Student: Which surface does this 91-residue minibinder cover on its target, a tetratricopeptide repeat protein from Streptomycetaceae?

The target is: MSKRWMLAGAVAAAGAAMCAMRVRRVLDSPFARAENELDVRDRVLREEHPDTVALRHRAHYLSEIGDLAGAVEVSEQLLADRLQALGEDHPQVLTTRHNLAILRGRAGDAAGAAEALERLVPDMERVHGTDFIYTVLSRRAAVRWREEAEGTSQGTE

The starting binder is: SVDDAIDELEDEIEELPGLTLEDLKKKLFKIFRRLLKKNGVSKKDIEKGVKEIEKKVKKAEKKGGKNEELTLSQVKEIFYKEFVKVMAENS

Predicted starting complex, target first:
Amino acid sequence: MSKRWMLAGAVAAAGAAMCAMRVRRVLDSPFARAENELDVRDRVLREEHPDTVALRHRAHYLSEIGDLAGAVEVSEQLLADRLQALGEDHPQVLTTRHNLAILRGRAGDAAGAAEALERLVPDMERVHGTDFIYTVLSRRAAVRWREEAEGTSQGTE
Amino acid sequence: SVDDAIDELEDEIEELPGLTLEDLKKKLFKIFRRLLKKNGVSKKDIEKGVKEIEKKVKKAEKKGGKNEELTLSQVKEIFYKEFVKVMAENS
């Protein structure tokens, strides 16, 4: 008797609440709220090794001209150099892992991209929090590349 | 919807790995304007958002110093948050 109107109202209210929570979560993330945290993070991130700058620009160039295999190779070297110089939890290392995974997926290795991103997400969440833009992007990319790797019509070969 | 628009922005930002700062800015402004227009946001409100982004991006470029990758990260964050803000204000 009264369940129909209660269910309609509850569904509408739940949808609006979920949207508002997503908006609040994005706008309230540490970047927007924590100027002091941003200043500390900015100071920690200021150092960039000269050799890695050149490699990053080379990977970008190769990607822009469509040489995705070359971009992957250069990005792998960039990651190795940054791991050695900065350590596995450094923000530049985590960003390099993200970009490399995306390039691998674009180069045709959807399974490798998905695996790399699935391993990366917990590290991004631990270091940057769940609402930092690269954490959000890595989580979304992991889902997309996993779906691509497992595609409904790709059981051939 | 606001959720659909945010999903679409996240998809488009994800496809921008490895860009230079200037290329990233150009592409993000294009995406920002296109997606807000697609979602019915007025030209006045779109341009207001653009001005806020320009202001914040100038600050991020100053604070980045020689660390271009930090600046790229901050620029992506600025665009993302301003897009969400404009969508929320216009829904």

Tutor: A mix of charged and nonpolar patches. The binder's acidic first helix faces target Arg22, Arg140 and Arg144, while its fourth helix runs past target Arg56, Tyr134, Ile133, Phe31 and Val26. All structures and mutation effects here are computed, not measured. Each design is compared with its parent, the best so far.

Student: How does E10D compare with the parent in affinity?

Tutor: It is predicted to fall short. Binder Glu10 forms salt bridges with target Arg22 and Arg140 and rests against Val136 and Leu137. The variant cannot be placed reliably. Aspartate keeps the charge but is shorter and less suited to a helix, which may explain the loss.

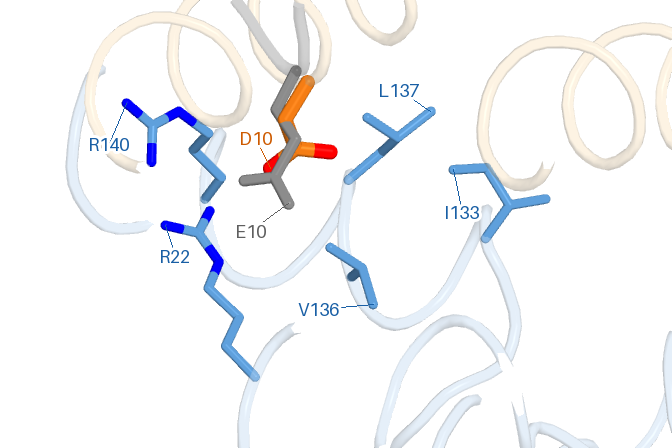
E10D laid onto the parent's pose, with the old side chain gray, the new one orange and target residues, including Arg22 and Arg140, blue. Only one of the repeated predictions is pictured each time, with dashes for its possible hydrogen bonds; the text counts only contacts that most of the models share.

Student: Describe how E69N binds.

Tutor: More weakly, by prediction. Binder Glu69, in helix four, pairs with target Arg56 and Arg82, despite the like charge of Glu48 nearby. No dependable pose emerges for the variant, but neutral asparagine presumably forfeits both salt bridges.

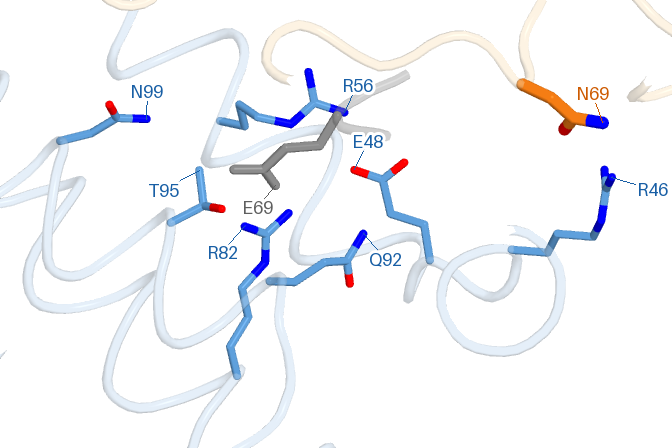
E69N laid onto the parent's pose, near target Glu48, Arg56 and Arg82.

Student: What happens to binding with Q74N?

Tutor: It is predicted to improve, so this becomes the parent. Like the glutamine, binder Asn74 lies against target Phe31, but it adds a hydrogen bond to the backbone of Ala32. The shorter amide seems better placed, although binder Asp7 loses a backbone hydrogen bond to target Arg140.

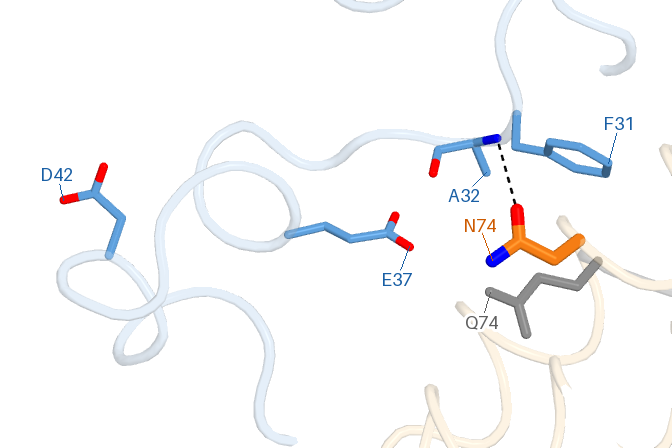
Q74N beside target Phe31 and Ala32.

Student: Does I78T make a weaker binder?

Tutor: No, predicted binding is about unchanged, and the parent stays. Binder Ile78 leans on target Phe31, which the smaller threonine only grazes. A few contacts elsewhere also go, at no evident cost.

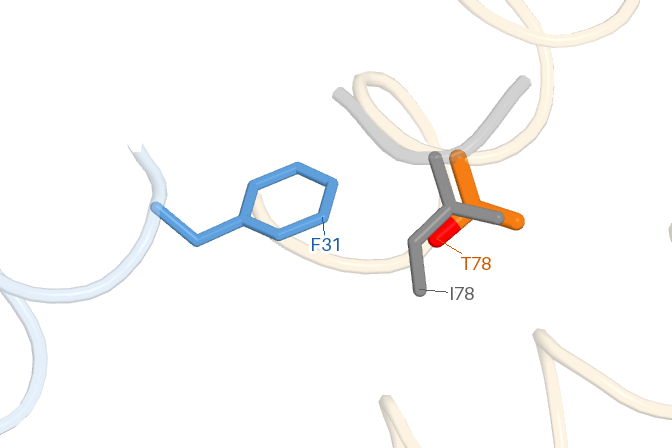
I78T beside target Phe31.

Student: How does K63H+Y80F compare?

Tutor: Its predicted affinity falls far short, with no trustworthy pose. Binder Lys63, in helix three, has no consistent partner, whereas Tyr80 sits against target Val26 and Ile133. Losing the tyrosine hydroxyl is a plausible cause, but the two mutations cannot be separated.

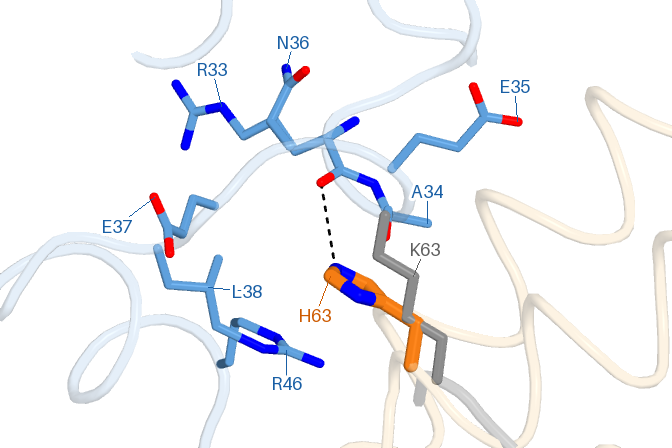
K63H near target Glu35, Asn36 and Arg46.

Student: Describe how E77N binds.

Tutor: It is expected to bind more tightly, and is carried forward. Binder Asn77 keeps the glutamate's contacts with target Phe31 and Ile133, including a hydrogen bond to the Ile133 backbone. It gives up a bond to target Ser29 and gains contact with Phe132. A compact, neutral amide may fit better here, even though binder Glu15 loses its salt bridge to target Arg144.

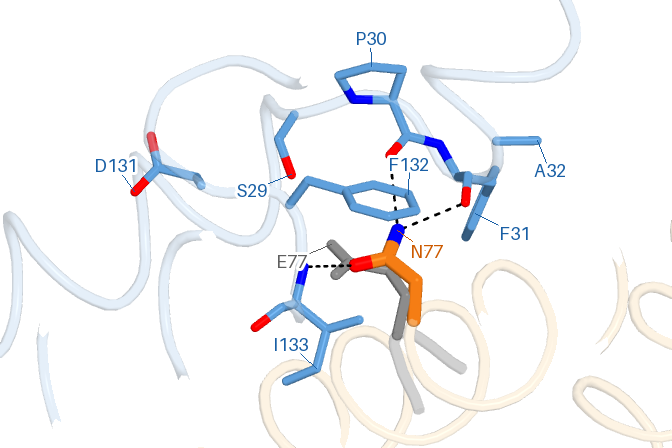
E77N among target Ser29, Phe31, Phe132 and Ile133.

Student: What happens if we go with K66G?

Tutor: Little, by prediction, so the parent stays. Binder Lys66, in a loop, only brushes target Glu48, and glycine only brushes Arg46, so there is apparently little to lose.

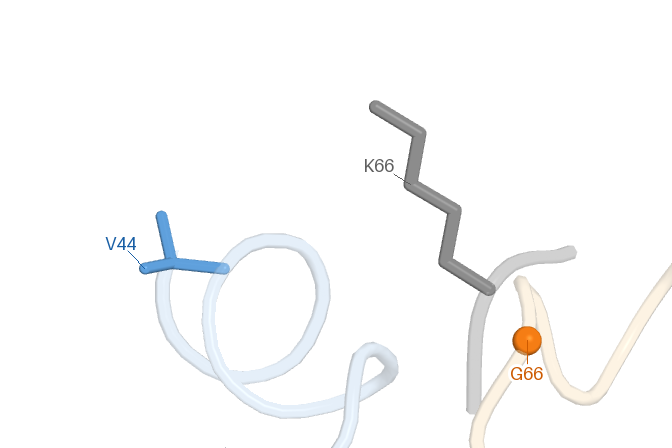
K66G near target Val44.

Student: Does N67R weaken binding?

Tutor: No, computed binding is about level, and it is not kept. Binder Asn67 skims target Val44, Glu47 and Glu48, while arginine forms a salt bridge with Asp42. On a loop, that pairing may only repay the cost of ordering a long side chain.

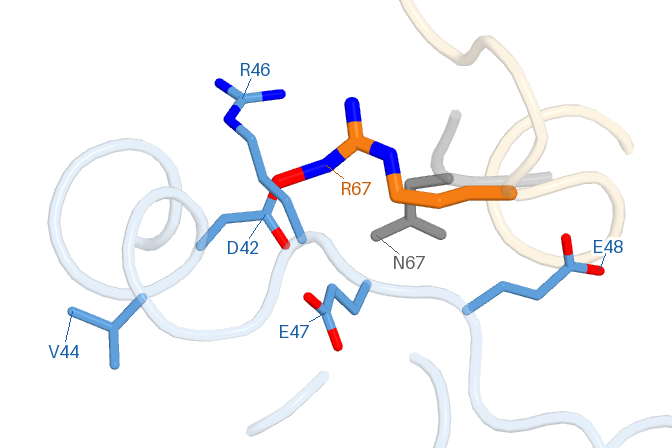
N67R near target Asp42, Val44, Glu47 and Glu48.

Student: How does K81G compare with the parent?

Tutor: It falls far below it in predicted affinity. Binder Lys81 lies across target Val26 and Phe31 and hydrogen bonds to the backbones of Leu27 and Ser29. The variant finds no convincing pose. Glycine removes that whole side chain and probably loosens helix four.

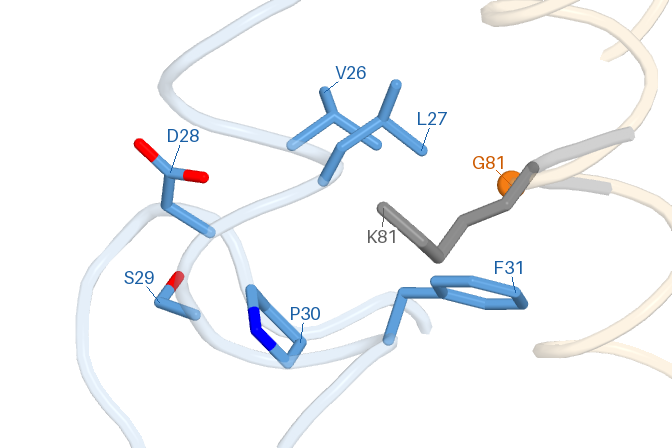
K81G beside target Val26, Leu27, Ser29 and Phe31.

Student: Describe how N77V binds.

Tutor: Far more weakly in the prediction, with its placement uncertain. Valine's side chain cannot replace the hydrogen bond from binder Asn77 to the backbone of target Ile133, which glutamate also makes. That loss, and valine's awkward branching in a helix, could both contribute.

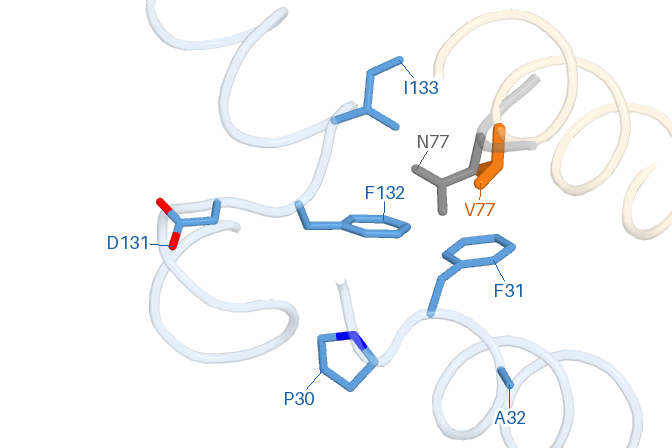
N77V among target Phe31, Phe132 and Ile133.

Student: What happens with G64Y?

Tutor: Predicted binding improves, giving a new parent. Binder position 64, in helix three, hardly reaches the target either way: glycine grazes Glu35 and Val40, tyrosine only Glu35. Binder Leu70 gains contact with target Gln92, but it does so with K66G too, so the contacts don't explain the gain.

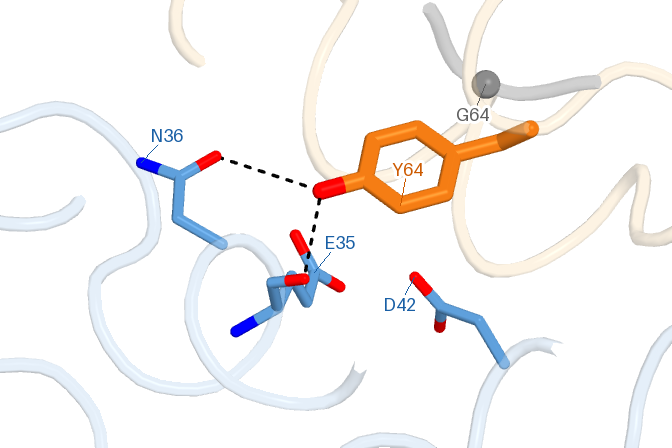
G64Y near target Glu35, Asn36 and Asp42.

Student: Does L19Q make a weaker binder?

Tutor: No, modelled binding is much the same, and the parent stays. Binder Leu19, in a loop, rests on target His60, which glutamine scarcely meets. That contact appears dispensable.

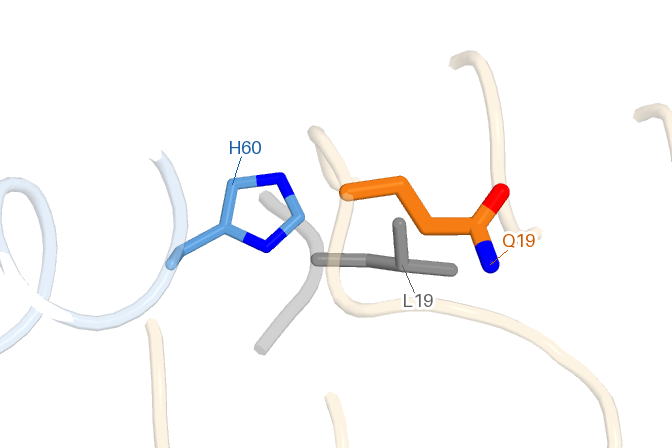
L19Q beside target His60.

Student: How does Y80L compare in affinity?

Tutor: It is predicted to fall far short, with no reliable pose. Binder Tyr80 covers target Val26 and Ile133. Leucine is hydrophobic too, so the site probably needs more: tyrosine's reach, ring or hydroxyl.

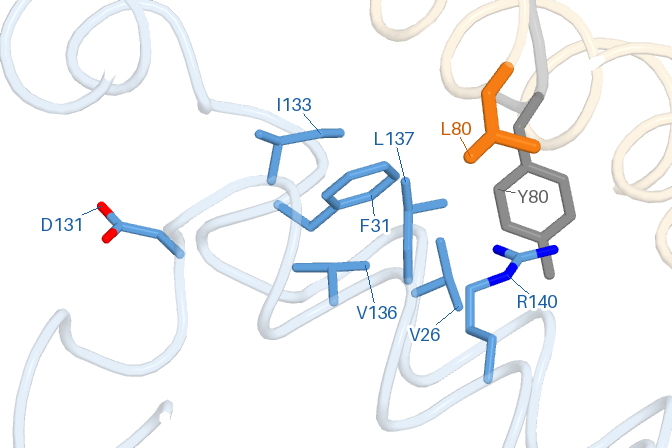
Y80L among target Val26, Ile133 and Val136.

Student: Describe how K63Y binds.

Tutor: About as the parent does, by prediction, so it is not kept. Binder Lys63 only skirts the target, while tyrosine meets target Leu38 and makes a backbone hydrogen bond with Arg46. This tolerance points toward Y80F as the trouble in K63H+Y80F, without proving it.

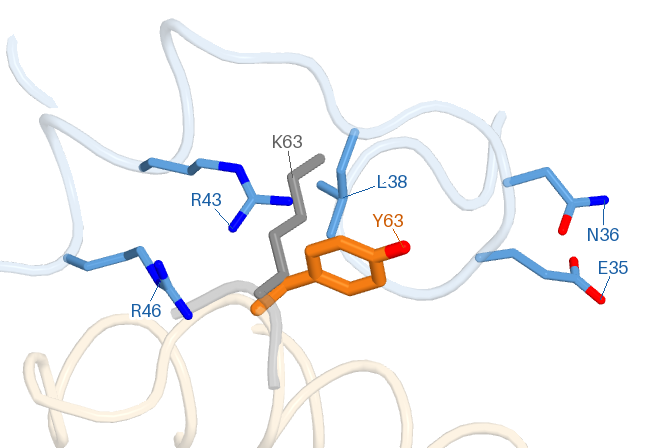
K63Y near target Leu38 and Arg46.

Student: What happens if we go with E10A+S73I?

Tutor: Predicted binding improves greatly, and both are carried forward. Binder Ser73 touches only target Tyr134, whereas isoleucine contacts Thr95, Phe132 and Tyr134, plausibly burying more nonpolar surface. Binder Ala10 loses the glutamate's salt bridges but still touches target Arg140. The pose shifts: binder Asp7 gains a salt bridge to that arginine, and binder Val2 and Asp3 leave target Cys19. Neither mutation can be credited alone.

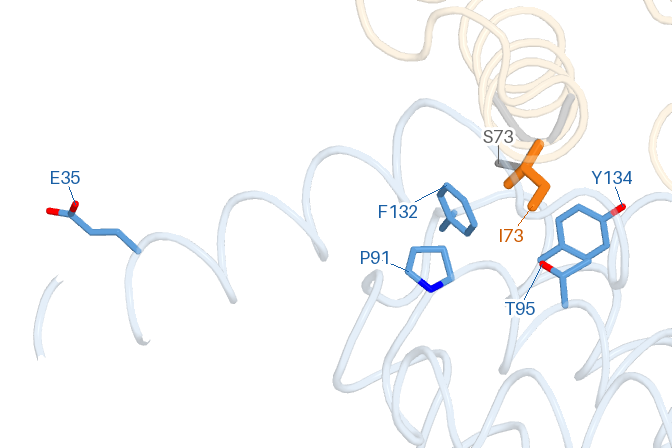
S73I among target Thr95, Phe132 and Tyr134.

Student: Does A10L weaken binding?

Tutor: No, it is predicted to be about unchanged, so alanine stays. Binder Leu10 reaches target Ile133 and Leu137 as well as Arg140, but binder Asp7 and Glu14 lose some packing, perhaps cancelling the benefit.

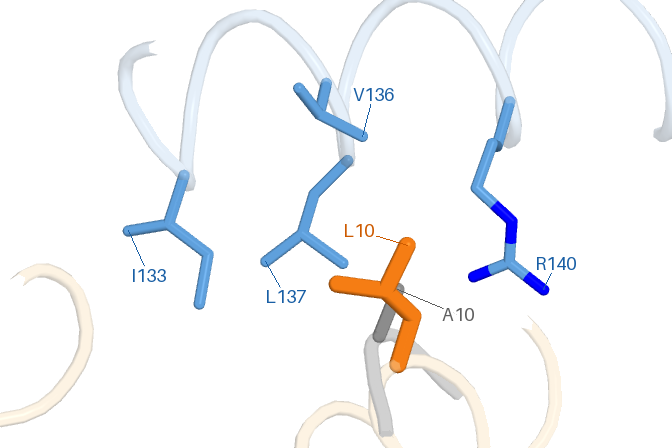
A10L beside target Ile133, Leu137 and Arg140.

Student: Which design is best overall?

Tutor: E10A+G64Y+S73I+Q74N+E77N, with a confidently modelled interface and far better predicted binding than the start.

Its sequence is: SVDDAIDELADEIEELPGLTLEDLKKKLFKIFRRLLKKNGVSKKDIEKGVKEIEKKVKKAEKKYGKNEELTLINVKNIFYKEFVKVMAENS

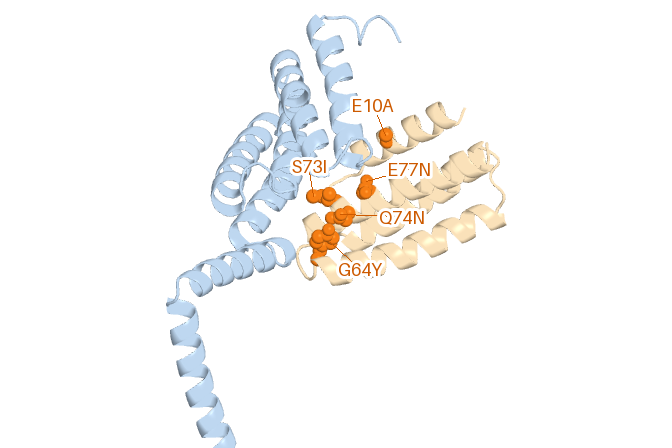
The final complex, with the target pale blue, the binder pale orange and side chains that differ from the start as orange spheres.

Student: What does this target want from a binder?

Tutor: The predictions favor a fourth helix fitted against target residues 131 to 136. On the binder, that means nonpolar Ile73 against target Phe132 and Tyr134, a small amide at 77 bonding to the backbone of target Ile133, Tyr80 over target Ile133 and Val136, and a long lysine at 81. Binder Asn74 and Tyr64 each help when introduced, though neither has a steady contact in the final pose.

They also favor acids facing the target's arginines: binder Glu69 at Arg56 and Arg82, and binder Asp7 and Asp11 at Arg140. Binder position 10 accepts alanine or leucine alongside Ile73. Avoid aspartate there, asparagine at 69, valine at 77, leucine at 80 and glycine at 81, and expect little from extra contacts at 63 or 67.